The target was an ArsR family transcriptional regulator from Phaeodactylibacter.

Target sequence: MHTWNTIKAVNTNKLDQAIDILETLQQPRSARILKYLKEHERGALLDLALCLRMATEELEQQLELLCQSRVISRHDDVYGCYYTLNAVRLKYAGKVARGLAAFYRE

Starting minibinder sequence: QSKVEKYLEILDQAFVNLLDGNGNTPASKKIVEYFKEFKELNEEFIEAEEKGDEEKAEKVKKEMKEVFEKIMEEAKKLLAQ

Predicted structure:
């Protein structure tokens, strides 16, 4: 019956996503960007570069990595581009980690 | 169940700590390595269960529990920083 195979596929995909998120969080400058976005709710590239004292090229590269892992989201409006934290994605990694504790009970 | 609840609290706090700038530490790197090891063992566990190889499934399950305990050990180190 399909239920057994569906459960296994979801668990494998969840582990892959959690690993991807955690690897992204290990990047040296990710913490500084995440802290800024946590404190200011959003950040445009130039504001982030000035506040964090990072070259814009270096910052753009790190922002792209964070977007690829969906830890942050890029938004466009009439005044330009800005970024926000993706709290749902960050909670997903924690949810996967909590699932490992359930497996330990067995 | 009390032991599991303690683990869940530690994991919740460790993940908050990662957002506060502790993602580039030896402990966080080891956590990722152990997640990868857990993933590989999980695939072996699923294969053993599908084949009905109960002896291997139980052995792999014990290894997965050991890897989870290593993850918890590193999470505690992360919180101590």

Every structure and every shift in binding described here was computed, and none was observed in an experiment.

Our first design combined F15Y and E43R, and in our computational screen the pair was predicted to weaken binding. Phe15, on the binder's first helix, had rested against the target's Leu22, Ala93, Gly94 and Ala97. Tyrosine traded these for Leu90, hydrogen bonding to its backbone, while Arg43 on the second helix lost glutamate's faint touch on target Thr12. The hydroxyl may have suited that nonpolar patch poorly, though neither change was tested alone.

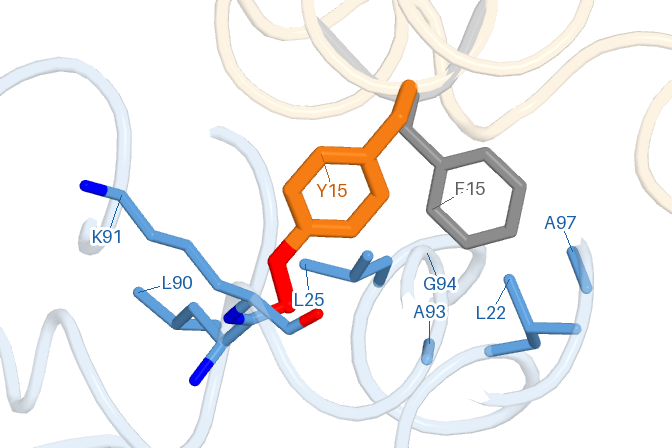
F15Y among target Leu22, Leu90, Ala93, Gly94 and Ala97, with the old side chain gray, the new one orange and target residues blue. Dashes in these pictures mark polar contacts in a single prediction; a bond that most other predictions lack is treated as absent in the text.

The variant carrying F15N and K61R was expected to bind less strongly than the start. Small, polar Asn15 left the same patch for target Lys91. On the binder's third helix, Arg61 kept lysine's contact with target Phe103 and added Trp4. Losing the phenyl ring was the plausible cost, again without being isolated.

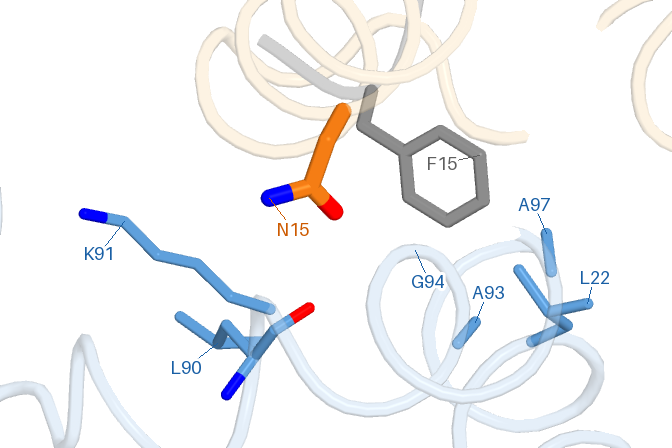
F15N near target Leu22, Lys91, Ala93, Gly94 and Ala97.

Our calculations indicated that K36V was neutral toward complex formation. On the second helix, valine kept lysine's packing against target Ile19 but gave up its salt bridge to Glu23. That charge pair seemed to contribute little, as is common when water competes for both partners.

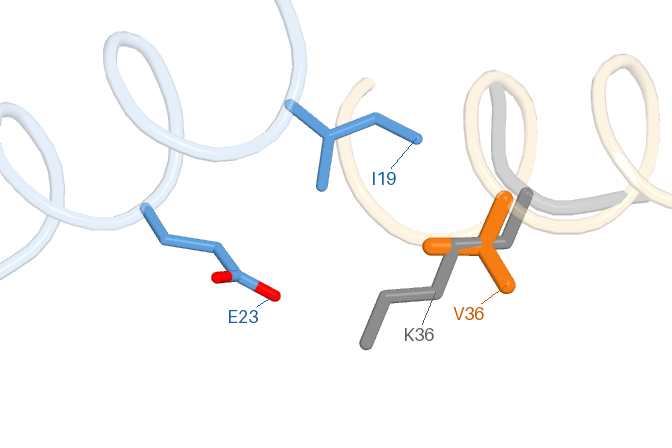
K36V beside target Ile19 and Glu23.

N24Q was predicted to leave binding about where it was. In the loop after the binder's first helix, Asn24 had only grazed target Gln26 and Pro28. The longer glutamine hydrogen bonded to the Gln26 backbone and leaned on Pro28, with no evident benefit.

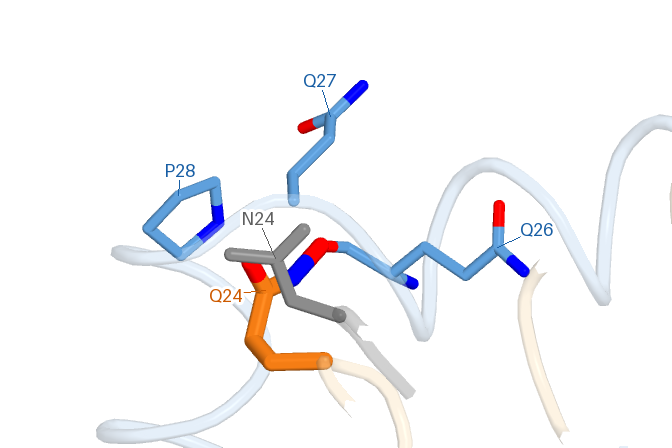
N24Q next to target Gln26 and Pro28.

The L8Y variant was computed to bind about as strongly as the start. Leucine and tyrosine both lay against target Arg98 and Ala101, so this first-helix site apparently had room for a ring but offered it nothing extra.

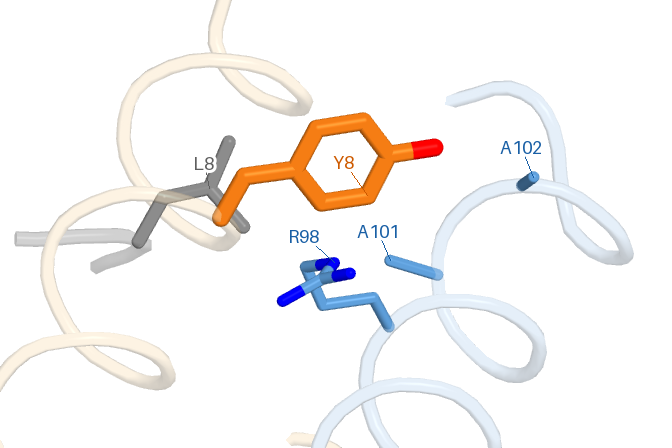
L8Y against target Arg98 and Ala101.

By our calculations, G23I made little difference to complex formation. Where the loop glycine had brushed target Leu25 and Gln26, isoleucine packed against both, reached Ala31 and made a backbone hydrogen bond to Gln26. Losing glycine's backbone freedom may have offset those gains. The starting sequence remained the working design.

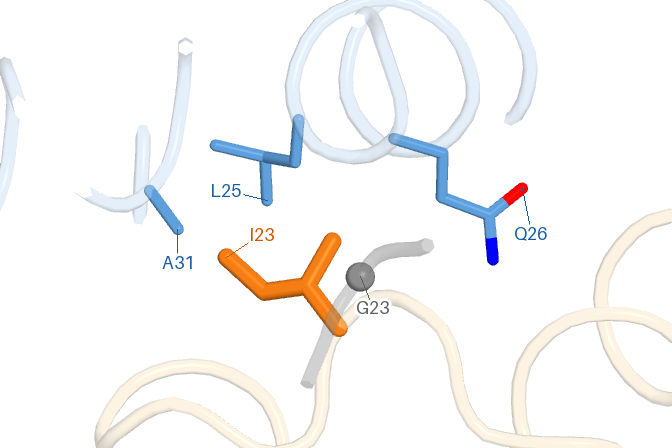
G23I with target Leu25, Gln26 and Ala31.

In the screen, L8I was predicted to strengthen binding, and it was carried into the working design. Isoleucine met the same target residues as leucine, Arg98 and Ala101, but its neighbors shifted. Binder Leu11 reached Leu100, Phe15 exchanged Gly94 for Val96, Leu19 left Leu90, and Asp12 swapped its salt bridge with Arg98 for a hydrogen bond to the Gly94 backbone. Since tyrosine had been neutral, shape seemed to matter more than size, with the branch near the backbone perhaps reseating the helix.

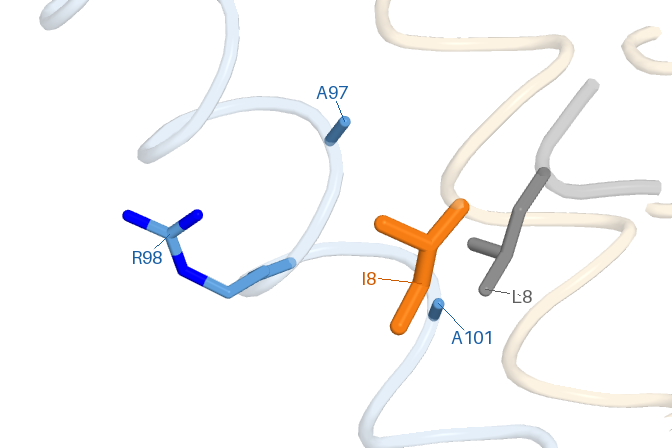
L8I facing target Ala97, Arg98 and Ala101.

The F35W variant was expected to bind far less strongly than the working design. Phe35, on the second helix, had nestled among target Ala18, Ile19, Leu22 and Leu100. Tryptophan kept these and added Leu15, Val96 and Ala97, but binder Leu11 lost Leu100 and Asp12 returned to Arg98. The larger ring may have overfilled the hydrophobic pocket and disturbed the adjacent helix.

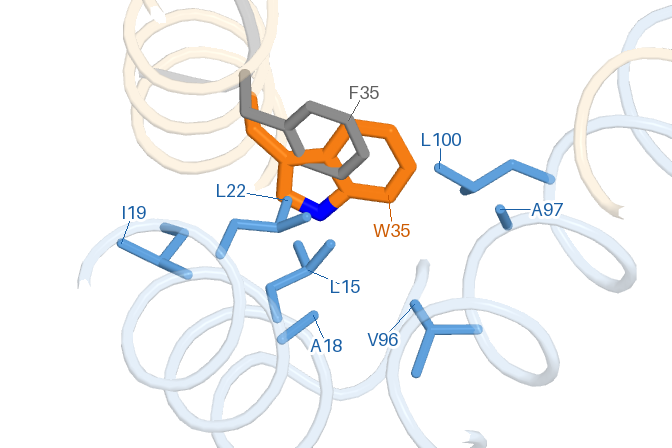
F35W amid target Leu15, Ala18, Ile19, Leu22, Val96, Ala97 and Leu100.

Our calculations indicated that Y7T disfavored complex formation. Tyr7, on the first helix, had packed against target Tyr104, whereas the short threonine touched Ala101 instead. The nearby contacts gained with Ile8 also reverted. A broad aromatic face probably covered this surface better than a small polar group could.

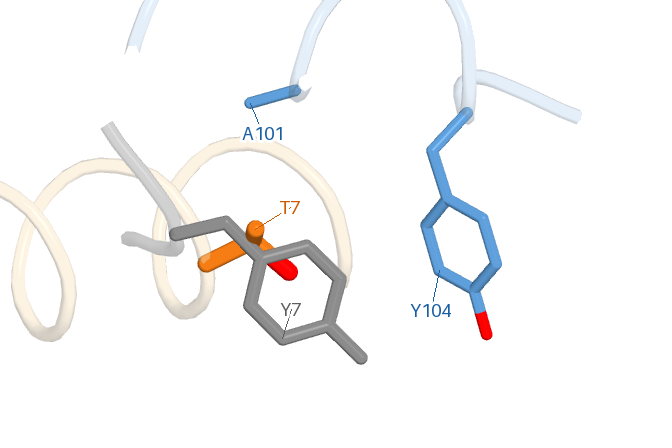
Y7T near target Ala101 and Tyr104.

V4L was predicted to leave binding essentially unchanged. Near the start of the first helix, valine had touched target Tyr104 and Arg105, and leucine kept Arg105 while trading Tyr104 for Ala101. Either aliphatic side chain seemed adequate, so valine stayed.

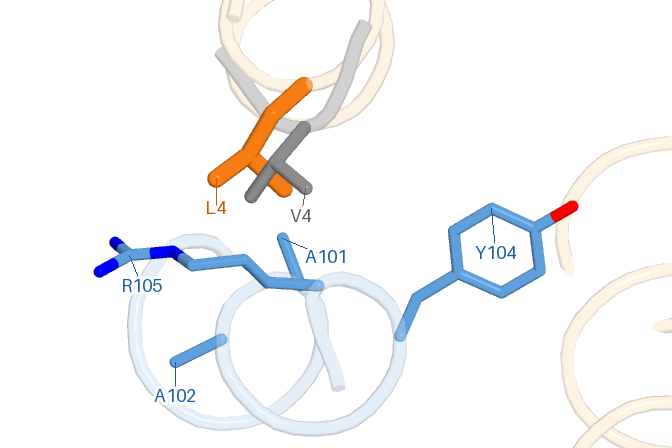
V4L beside target Ala101, Tyr104 and Arg105.

The design with D12S and N17K, both on the first helix, was predicted to bind more strongly, and it became the working design. Ser12 gave up aspartate's hydrogen bond to the target's Gly94 backbone and merely skimmed Ala93, Gly94 and Ala97. Position 17 had no lasting target contact before or after. Binder Val32 gained Gln26, but Lys3, Val4 and Leu11 lost some packing, so the contacts did not explain the gain. Removing a charge beside a nonpolar surface might have helped, though neither change could be credited alone.

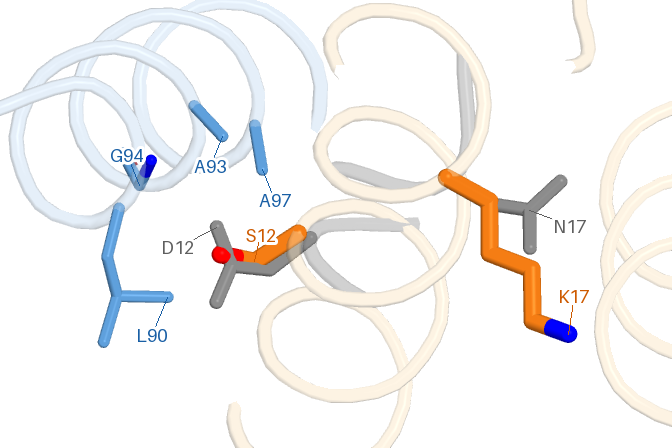
D12S and N17K, with target Leu90, Ala93, Gly94 and Ala97.

In our calculations, E49Q was neutral toward complex formation. Glu49, late in the second helix, had made no persistent target contact, and glutamine only grazed Thr6 and Ile7. Neutralizing so peripheral a residue apparently mattered little, and the change was set aside.

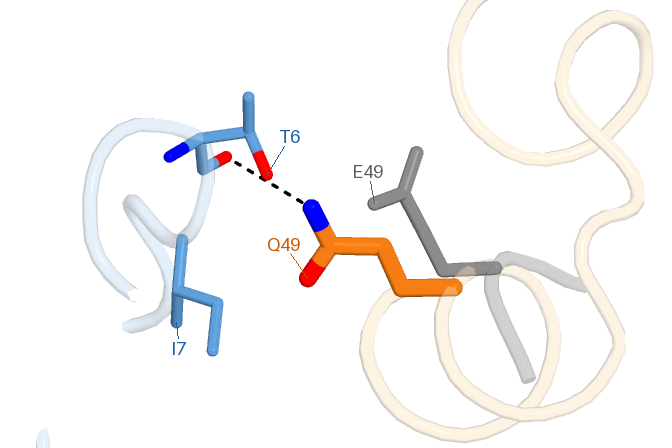
E49Q near target Thr6 and Ile7.

Our screen predicted that L18M would strengthen binding, and the change joined the working design. Leu18, near the end of the first helix, had scarcely reached target Leu22, Leu25 and Leu34. Methionine settled against Leu22 as binder Phe15 let go of it, and binder Phe35 gained Val96. A long, flexible hydrophobic chain could plausibly fill a space that branched leucine fitted loosely.

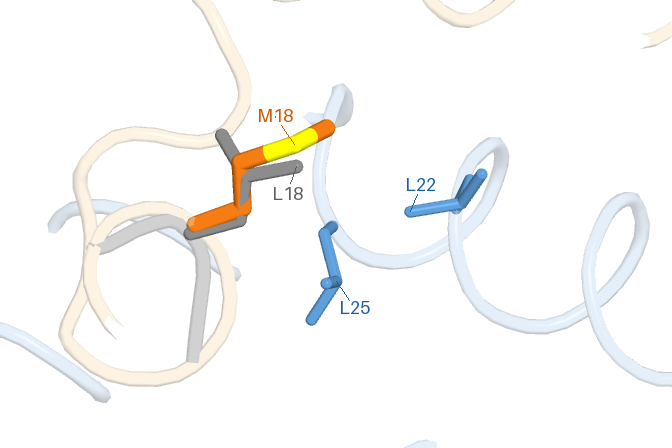
L18M with target Leu22 and Leu25.

The variant combining F38Y and E49K was computed to bind much less strongly. Phe38, on the second helix, had sat among target Val10, Leu15, Leu100 and Phe103. Tyrosine hydrogen bonded to Tyr104 but lost Val10 and Phe103, while Lys49 lost glutamate's slight contact with Ile7. Forcing a hydroxyl into a hydrophobic cluster was the likelier problem, although the pairing left that uncertain.

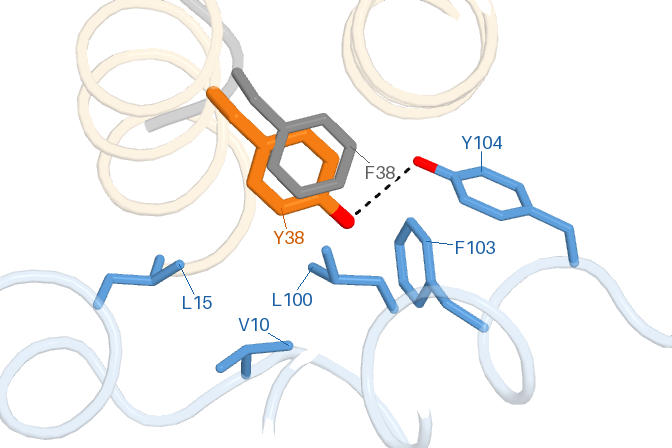
F38Y among target Val10, Leu15, Leu100, Phe103 and Tyr104.

Our calculations indicated that V32K worked against complex formation. Valine, on the second helix, had packed on target Leu22 and Gln26. Lysine kept both, reached Glu23 and hydrogen bonded to Gln26, but binder Phe15 lost Ala97 and Phe35 lost Val96. Accommodating a long, charged chain beside Leu22 may have cost more than the polar contacts returned.

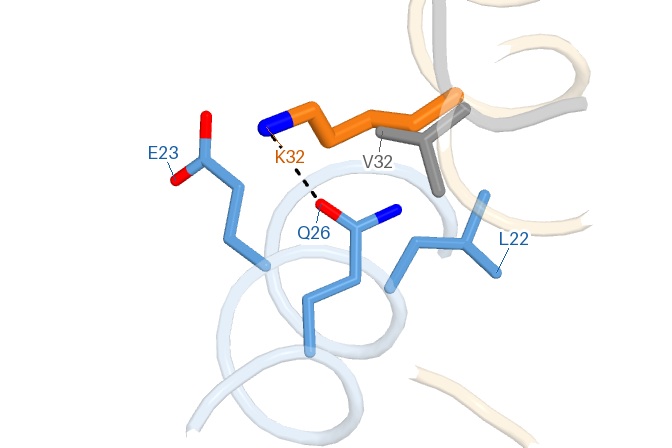
V32K against target Leu22, Glu23 and Gln26.

M18S was predicted to weaken binding sharply. Serine lost methionine's hold on target Leu22 and only brushed Leu25 and Leu34, while binder Phe15 moved back to Leu22 and off Ala97. The order of methionine, then leucine, then serine suggested that this site needed both hydrophobic bulk and reach.

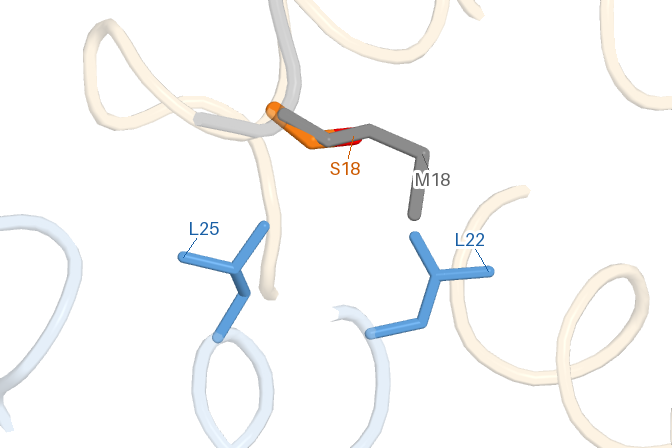
M18S near target Leu22 and Leu25.

The F38M variant was expected to bind far more weakly than the working design. Methionine retained target Leu100 but lost phenylalanine's contacts with Val10, Leu15 and Phe103, and binder Phe15 slipped from Val96 and Ala97. This change came alone, and it suggested that the site needed the breadth of a flat ring as well as hydrophobicity.

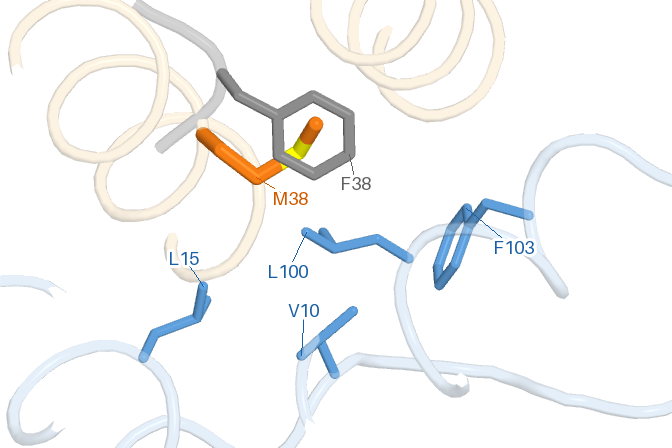
F38M with target Val10, Leu15, Leu100 and Phe103.

Our calculations indicated that L11T and E49H together were neutral toward complex formation. Thr11, on the first helix, packed on target Ala97 as leucine had, and His49 exchanged a faint touch on Ile7 for packing on Trp4. Both positions seemed tolerant, unless a gain and a loss had canceled, and neither change was kept.

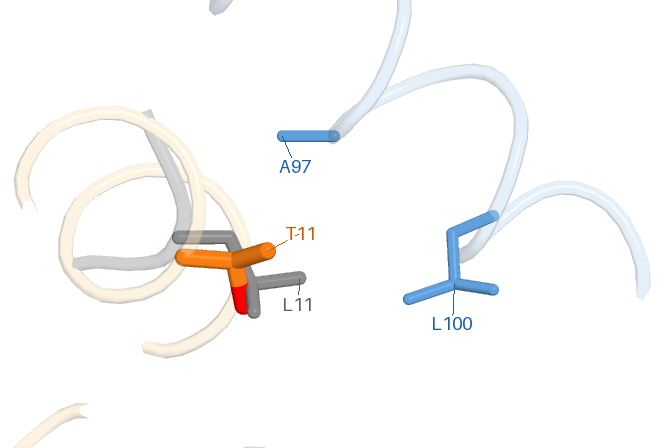
L11T beside target Ala97 and Leu100.

The best design overall therefore carried L8I, D12S, N17K and L18M. It was predicted to bind far more strongly than the start, with a confidently modeled interface.

Final sequence: QSKVEKYIEILSQAFVKMLDGNGNTPASKKIVEYFKEFKELNEEFIEAEEKGDEEKAEKVKKEMKEVFEKIMEEAKKLLAQ

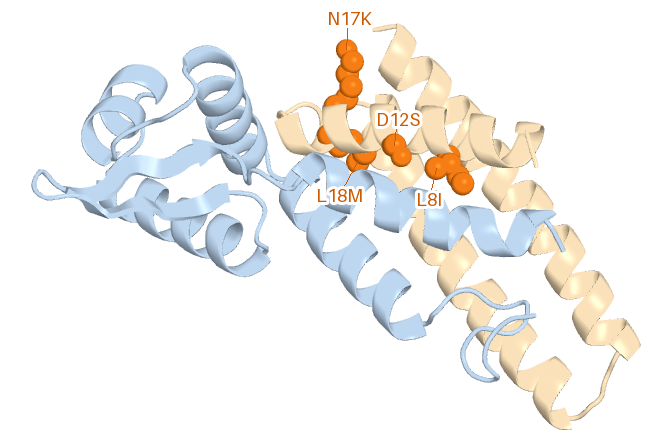
The final complex, with the target pale blue, the binder pale orange and side chains that differ from the start shown as orange spheres.

What the predictions favored was a close fit to the target's hydrophobic surface, formed by Leu15, Ile19 and Leu22 together with Val96, Ala97, Leu100, Phe103 and Tyr104. Binder positions 35 and 38 appeared to anchor the interface, and each did best as phenylalanine. On the first helix, the model preferred isoleucine at 8, methionine at 18 and an aromatic ring at 7, with weaker evidence for phenylalanine at 15 and for serine at 12 paired with lysine at 17. Compact valine suited position 32. Binder Phe68 also lay against target Leu100, Phe103 and Tyr104, but was never varied.

The predictions argued against enlarging the ring at 35, removing it at 38, placing small polar residues at 7 or 18, putting lysine at 32 and, less certainly, adding hydroxyls to the rings at 15 and 38. Positions 4, 23, 24 and 36 tolerated the substitutions tried, and extra hydrogen bonds from the loop brought no computed benefit. In these models, well-fitted nonpolar side chains counted for more than additional contacts.